Nanobody recognition of a replication initiator domain

The target is a Lachnospiraceae protein containing a replication initiator A N-terminal domain, and the sequence used may be only one domain of it. The binder is a nanobody, numbered sequentially along its chain.

Target: MGLNYFYKHQAEQYSFIRIPKAMMTEDIFSSLSVEAKVLYGMLLDIMSNSQKDRWIDDKNRVFITYPINKIREDLGVSKGKAIECLQELEEIGLISKKHRGQGKPDFIYVKSFMVEPKVATNGF

Starting nanobody: QVKLEESGGGLVQAGGSLRLSCAASGRTFIIYRMGWFRQTPGKERELVAAINWNGDDTHYADSVKGRFTISRDNAKSTVYLQMNSLKPEDTAVYYCAARNYIDGEIYWGPGTQVTVSS

This is the structural model for those sequences.
């Protein structure tokens, strides 16, 4: 017997990675792979839960580090796929990377998004 | 990053029609609100028309309502401006613009000249 039912006091035994529901349901995110959506959830978790991997720049913006090798291990994907997932997020505008040179992980700025973007006052 | 290129501009007589096209390169076209702006010398660019990513919300400047129609074809990554009943005051450089819904960045095409002779 390897699996158990949940009982009412055991539902909190897990930690969670949260993926914004809009990323799963809204057409504007349909170009993202499943792996890229999971990666975005991992980035949000680092921003929320990792005091050692989370910094603030001189313009009061939060950035993190998340080395490619760690992404590969955490997602269970190839190094090439890990790079591709970061590229997907960067292309759509959900992250911005700042390259630091050879052997150093990039700084990653994780950007929030609006679920229903507001049309500007000029109509655009 | 998206790259935009307009086509279809030119010289037309008053009362005539033109159709502008804006081809977008990049695999994420659906994330953009698309628009057409126009500019005359000495004046700021003004919004002419805008359209949401799925085509369900459009906006027109009062000066072009009923004469101009914006549309988009997401399969072809292209936005159009059908301009009917053209007037000399419609003479301007027309710019395609794309606003990324996710980060708010705006990208511009190089522009195409529309000249309406009386």
């Amino acid at each position: 017997m390897g699996l158990n039912y949940f009982y009412k006091h055991q539902a909190e035994q897990y930690s969670f990675i949260r993926i914004p529901k809009a990323m799963m349901t809204e057409d504007i995110f349909s170009s993202l792979s499943v792996e890229a959506k999971v990666l975005y959830g991992m980035l949000l978790d680092i921003m929320s839960n990792s005091q050692k991997d989370r910094w603030i720049d001189d313009k009061n913006r939060v950035f993190i580090t998340y080395p490619i090798n760690k992404i590969r291990e955490d997602l269970g994907v190839s190094k090439g796929k890990a790079i591709e997932c970061l590229q997907e997020l960067e292309e759509i505008g959900l992250i911005s990377k700042k390259h630091r040179g050879q052997g150093k992980p990039d700084f990653i700025y994780v950007k929030s998004f609006m679920v229903e973007p507001k049309v500007a006052t000029n109509g655009f | 990053q998206v790259k935009l290129e307009e086509s279809g501009g030119g010289l037309v007589q008053a009362g005539g029609s033109l159709r502008l096209s804006c081809a977008a390169s990049g695999r994420t076209f659906i994330i953009y609100r698309m628009g057409w702006f126009r500019q005359t010398p000495g004046k700021e660019r003004e919004l002419v028309a805008a359209i949401n990513w799925n085509g369900d919300d459009t906006h027109y400047a009062d000066s072009v309502k009923g004469r101009f129609t914006i549309s988009r074809d997401n399969a072809k990554s292209t936005v159009y401006l059908q301009m009917n009943s053209l007037k000399p005051e419609d003479t301007a450089v027309y710019y395609c613009a794309a606003r990324n819904y996710i980060d708010g960045e705006i990208y511009w095409g190089p522009g195409t000249q529309v000249t309406v002779s009386s």

The site combines a helical surface, including target Ile28, Phe29, Glu91 and Ile92, with loops and a tail ending at Phe124. Every structure and effect here comes from computer prediction, and none from measurement. Each round tests substitutions on the parent, the best design up to that point.

The first round makes W53R in CDR2, where the binder's Trp53 rests against target Ile28. Predicted binding is impaired. The variant cannot be placed reliably on the target, so contacts offer no explanation, although arginine has less nonpolar surface than tryptophan. The starting design remains the parent.

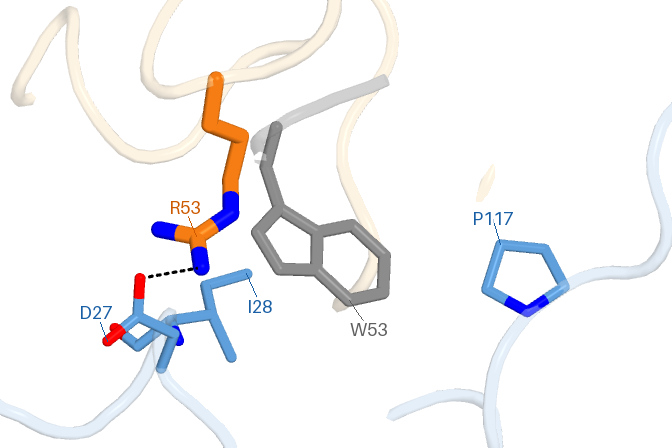
W53R near target Asp27, Ile28 and Pro117, with the old side chain gray, the new one orange and target residues blue. In every panel, a dashed line is a polar contact in that particular model; the text goes by what most predictions agree on, which may be fewer bonds.

The second round combines R33Y in CDR1 with A50Y in CDR2. Binder Arg33 lies against target Val119 and Phe124 and hydrogen-bonds to the Gly123 backbone, while Ala50 grazes Gly123 and Phe124. With these substitutions, predicted binding falls sharply. No dependable complex emerges. The tyrosines may crowd the target's tail or give up a useful hydrogen bond, but their effects cannot be separated.

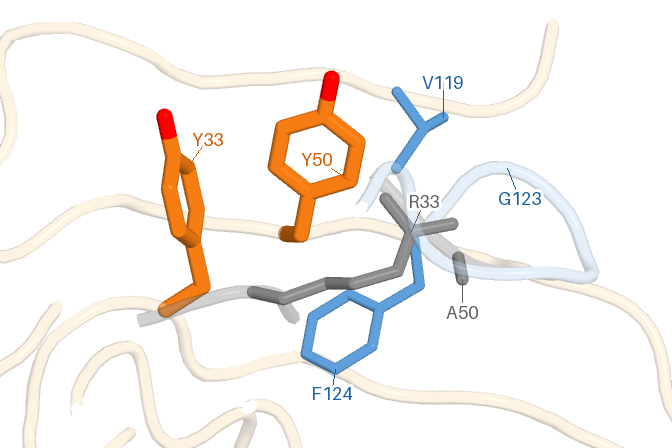
R33Y and A50Y with target Val119, Gly123 and Phe124.

The third round makes T28F in CDR1, where binder Thr28 contacts target Glu91. This likely makes the nanobody a tighter binder than its parent. Phe28 reaches target Ser31, Leu32, Glu88, Glu91 and Ile92, and the neighboring binder Arg27 gains a salt bridge to Glu84 and a backbone hydrogen bond to Glu91. The ring probably covers nonpolar surface that threonine is too small to reach. The variant becomes the parent.

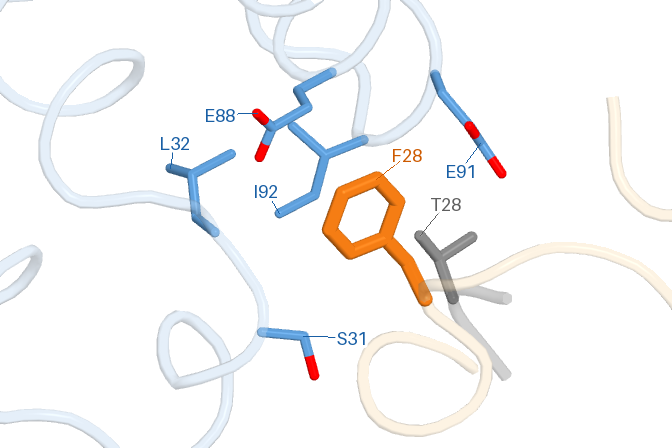
T28F with target Ser31, Leu32, Glu88, Glu91 and Ile92.

The fourth round makes R99K in CDR3, where binder Arg99 lies alongside target Phe124. The variant is predicted to bind about as tightly as the parent. Lys99 keeps the contact and hydrogen-bonds to the Phe124 backbone, suggesting that either long, positive side chain serves. The substitution is not kept.

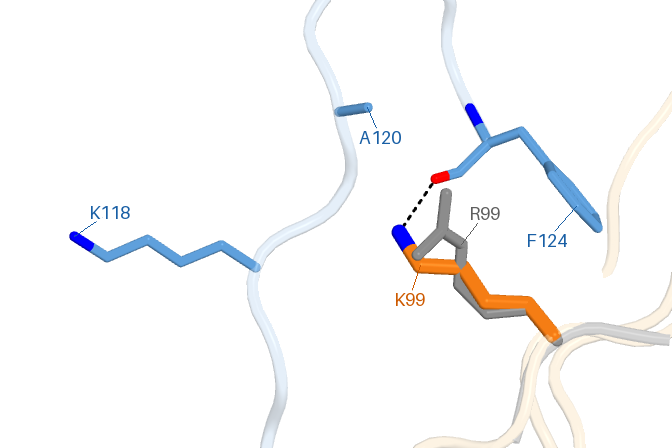
R99K with target Lys118, Ala120 and Phe124.

The fifth round pairs F28T with N100D in CDR3. Binder Phe28 covers the patch around target Leu32 and Ile92, and Asn100 hydrogen-bonds to the Ile92 backbone. Computed binding is far worse than the parent's. The variant has no reliable placement. Besides losing the ring, it trades an amide for a carboxylate, which cannot donate a hydrogen bond and may be unwelcome near the target's glutamates.

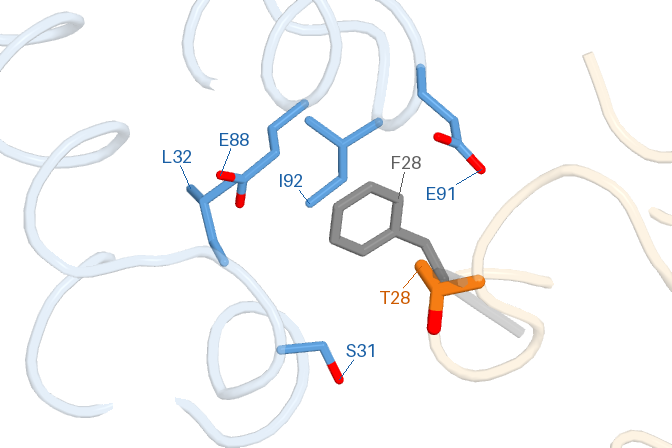
F28T, with the variant laid onto the earlier design's pose, beside target Leu32, Glu88, Glu91 and Ile92.

The sixth round combines R99K with D103Y, both in CDR3. Binder Arg99 touches target Phe124, and Asp103 forms a salt bridge with target Lys111. Modelled binding is impaired. Lys99 bonds to the Lys118 and Phe124 backbones, and Tyr103 contacts Gly93, Lys111 and Ser112 with hydrogen bonds to their backbones, while binder Ile30 leaves target Ile28. Since R99K alone is neutral on this parent, D103Y is the likelier cause, perhaps because its new contacts do not repay the lost charge pair.

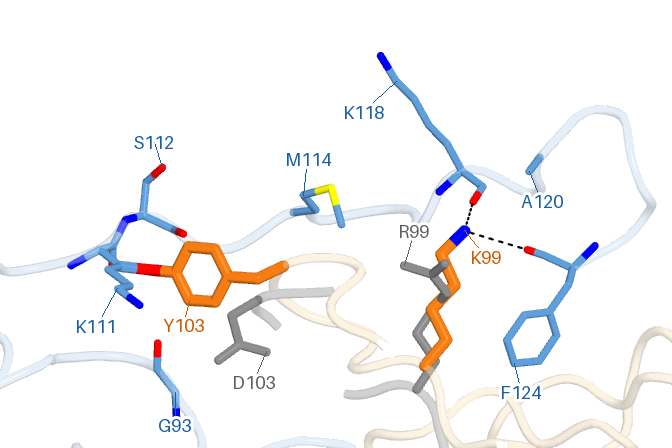
D103Y and R99K with target Gly93, Lys111, Ser112, Lys118 and Phe124.

The seventh round makes I30Y in CDR1, where binder Ile30 touches target Asp27 and Ile28. Predicted binding stays put. Tyr30 contacts and hydrogen-bonds to target Ile28 and Ser31, but binder Phe28 loses touch with Leu32. Gain and loss may cancel, and the parent is unchanged.

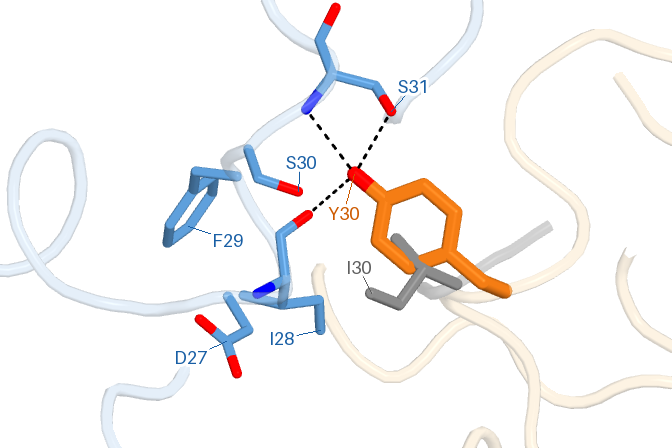
I30Y with target Asp27, Ile28 and Ser31.

The eighth round joins W53R to Y101Q in CDR3. Binder Trp53 now contacts target Asp27 and Ile28, and Tyr101 contacts Ile28 and Pro117. The pair likely gives a tighter binder. Arg53 forms a salt bridge with Asp27 while staying against Ile28, and Gln101 retains Pro117. Binder Ile102 gains contact with Ile28 as Ile30 loses it. Because W53R alone fared worse on the starting design, arginine's value seems to depend on context, perhaps Gln101 or Phe28. Both substitutions are carried forward.

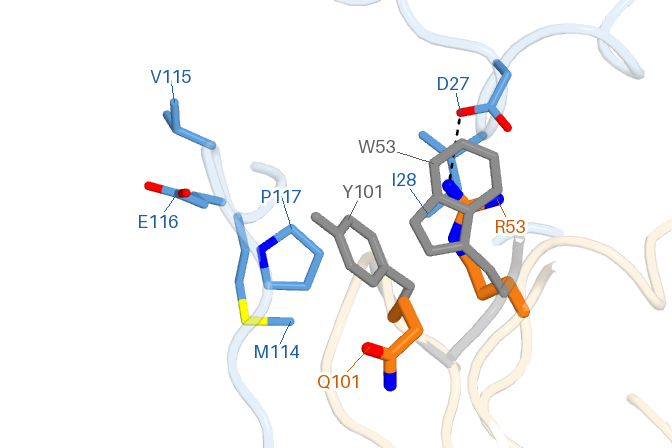
Y101Q and W53R with target Asp27, Ile28, Glu116 and Pro117.

The ninth round makes A98F and N100Y in CDR3. Binder Ala98 only brushes target Phe124, and Asn100 bonds to the Ile92 backbone. The variant is predicted to bind much less tightly than the parent. Its position on the target is uncertain. Either ring could crowd the base of the loop, and tyrosine is unlikely to reproduce the short reach of asparagine's amide.

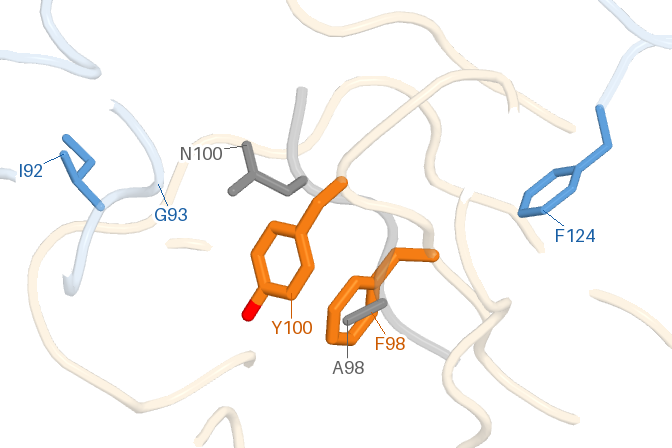
N100Y and A98F with target Ile92, Gly93 and Phe124.

The tenth round combines I30S and I31V in CDR1 with R99K. Binder Ile30 has only a glancing contact with target Ser31, Ile31 sits against target Ile28 and Ile92, and Arg99 contacts Phe124 and bonds to its backbone. Computed binding is better than the parent's. The new residues make the same contacts, while binder Arg53 adds a salt bridge to target Glu116. Smaller side chains may let the loops settle differently, but no single substitution can be credited. This variant becomes the parent.

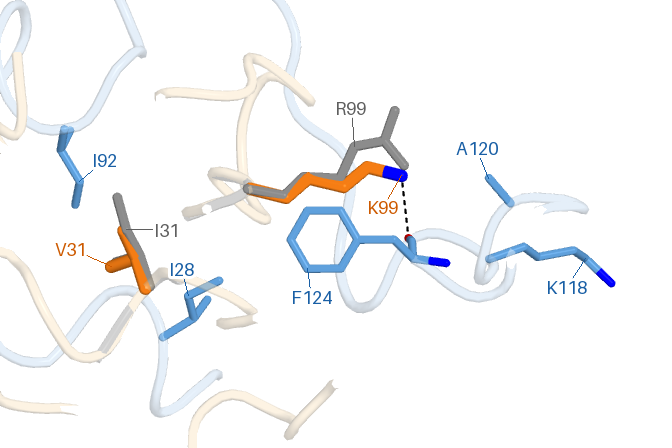
R99K and I31V with target Ile28, Ile92, Lys118 and Phe124.

The eleventh round makes R27Q and F28P in CDR1. Binder Arg27 now holds target Glu91 through a salt bridge and a backbone hydrogen bond, and Phe28 spreads over the adjoining patch. Predicted binding is severely impaired. Gln27 keeps contact and a hydrogen bond with Glu91 but has no charge to offer, and Pro28 touches only Ser31. Losing the charge pair and the aromatic cover together plausibly explains the drop.

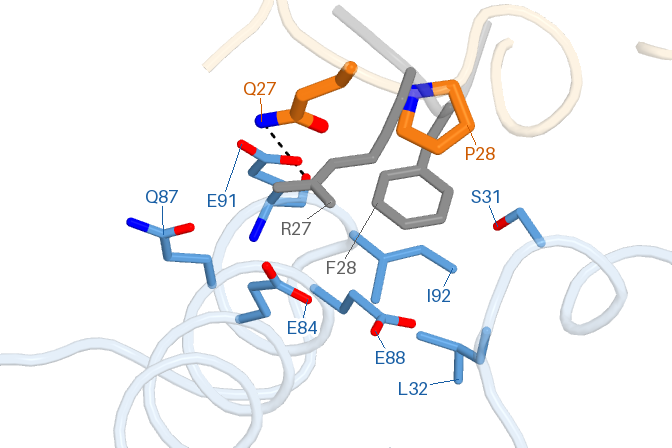
F28P and R27Q with target Ser31, Leu32, Glu88, Glu91 and Ile92.

The twelfth round combines V31Y with K99I. Binder Val31 nestles against target Ile28 and Ile92, and Lys99 lies along Phe124 and bonds to its backbone. With these substitutions, modelled binding goes down steeply. No trustworthy arrangement is found. Tyrosine may be too large for the space between the isoleucines, and the side chain of Ile99 cannot form hydrogen bonds, so either could be responsible.

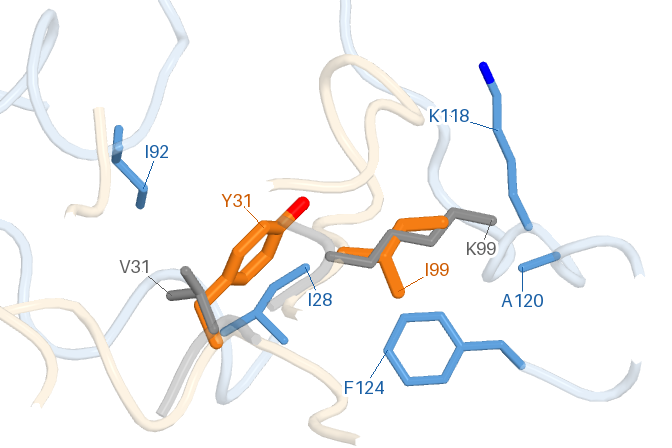
V31Y and K99I with target Ile28, Ile92, Lys118 and Phe124.

The thirteenth round makes G35M in CDR1 and I102L in CDR3. Binder Gly35 skims target Phe124, while Ile102 contacts target Ile28, Phe29, Ile92 and Leu94. The result is likely a looser binder. Leu102 exchanges Leu94 for Phe113, and Met35 makes no consistent contact. Binder Arg33 loses its bond to Gly123, and framework Leu47 loses Gly123 and Phe124. Methionine may displace the tail, though a contribution from leucine cannot be excluded.

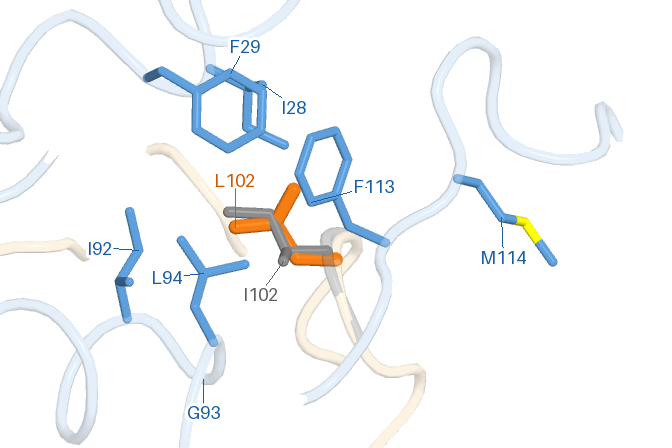
I102L with target Ile28, Phe29, Ile92, Leu94 and Phe113.

The fourteenth round combines R27Y, F28E and I102V. Binder Arg27 pairs with target Glu91, Phe28 covers the Leu32 patch, and Ile102 sits in the hydrophobic cluster around Phe29. The variant is predicted to bind less tightly than the parent. Tyr27 contacts Glu91 and Ile92 without a salt bridge, Glu28 reaches only Ser31, and binder Arg53 loses Glu116. Val102 keeps the cluster and adds a backbone hydrogen bond with Met114. The CDR1 changes look the likelier cause, since they shift charge toward negative beside an acidic helix and remove the ring at 28.

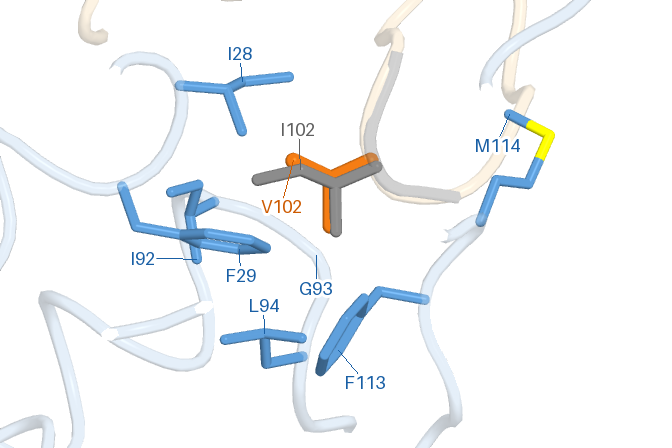
I102V with target Ile28, Phe29, Ile92, Leu94 and Met114.

The fifteenth round makes F28T, K99R and N100G. Binder Phe28 occupies the Leu32 patch, while Lys99 and Asn100 bond to the backbones of target Phe124 and Ile92, respectively. Computed binding is far below the parent's. No clear binding geometry results. Arginine at 99 served in earlier parents, so suspicion falls on the missing ring and on glycine, which removes the amide and may loosen CDR3.

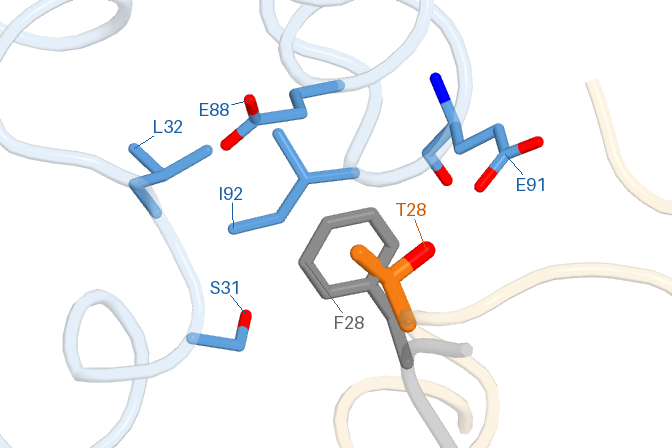
F28T with target Ser31, Leu32, Glu88, Glu91 and Ile92.

The sixteenth round makes G26R in CDR1, where binder Gly26 lies at the fringe of target Glu91. Predicted binding is preserved. Arg26 finds no lasting partner, and binder Arg27 loses its backbone hydrogen bond to Glu91. Added positive charge apparently brings little unless it is placed to pair, and the substitution is not kept.

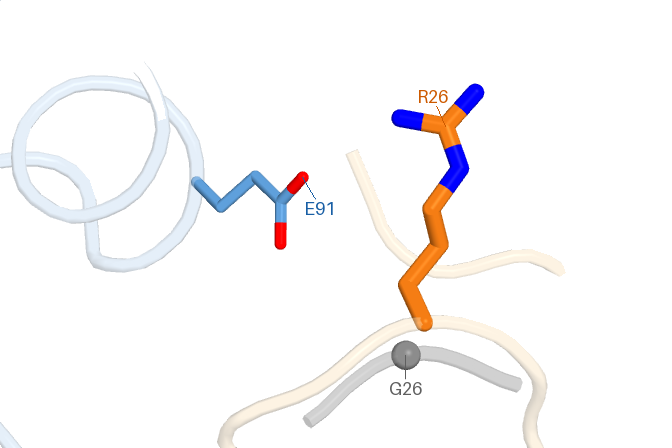
G26R with target Glu91.

The seventeenth round makes F28T alone, replacing the binder ring that contacts target Ser31, Leu32, Glu88, Glu91 and Ile92. Predicted binding drops sharply. Thr28 retains only Glu91. Binder Arg27 loses its backbone hydrogen bond, Ala50 leaves target Phe124 and Arg53 loses Glu116, although binder His59 gains Gly123. This isolates position 28 and suggests that the ring also steadies distant parts of the interface.

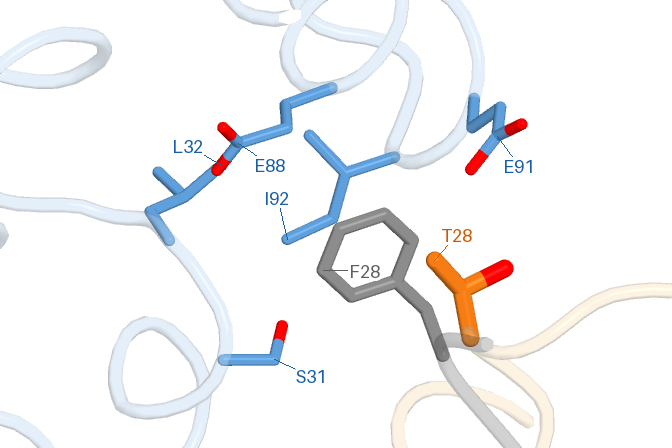
F28T beside target Ser31, Leu32, Glu88, Glu91 and Ile92.

The best design overall is that of the tenth round, carrying T28F, I30S, I31V, W53R, R99K and Y101Q. It is predicted to bind far better than the starting nanobody, with moderate confidence in the modelled interface.

Final nanobody: QVKLEESGGGLVQAGGSLRLSCAASGRFFSVYRMGWFRQTPGKERELVAAINRNGDDTHYADSVKGRFTISRDNAKSTVYLQMNSLKPEDTAVYYCAAKNQIDGEIYWGPGTQVTVSS

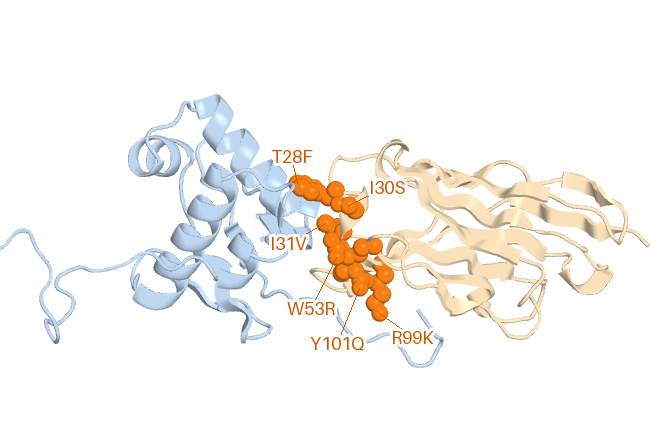
The whole final complex, with the target pale blue, the binder pale orange and side chains that differ from the start as orange spheres.

On the helical surface, the predictions favor an aromatic ring at binder position 28, the best-supported requirement, over target Leu32 and Ile92. They also favor compact aliphatic residues at binder 31 and 102 against target Ile28 and Ile92. Around this core, the preferred design pairs binder Arg27 with target Glu91, Asp103 with Lys111 and, given suitable neighbors, Arg53 with Asp27 and Glu116. Binder Asn100 bonds to the Ile92 backbone, and every variant replacing it fares far worse, though always alongside other substitutions.

At the tail, the predictions favor enclosing target Phe124 with binder Arg33, Phe37, Leu47, Ala50, Ala97 and Ile106, together with lysine or arginine at 99. Binder positions 26 and 30 appear tolerant. The changes to avoid are a small or acidic residue at 28 and loss of the charge pairs, and, on the weaker evidence of combined substitutions, added bulk at 31, 35, 50 or 98.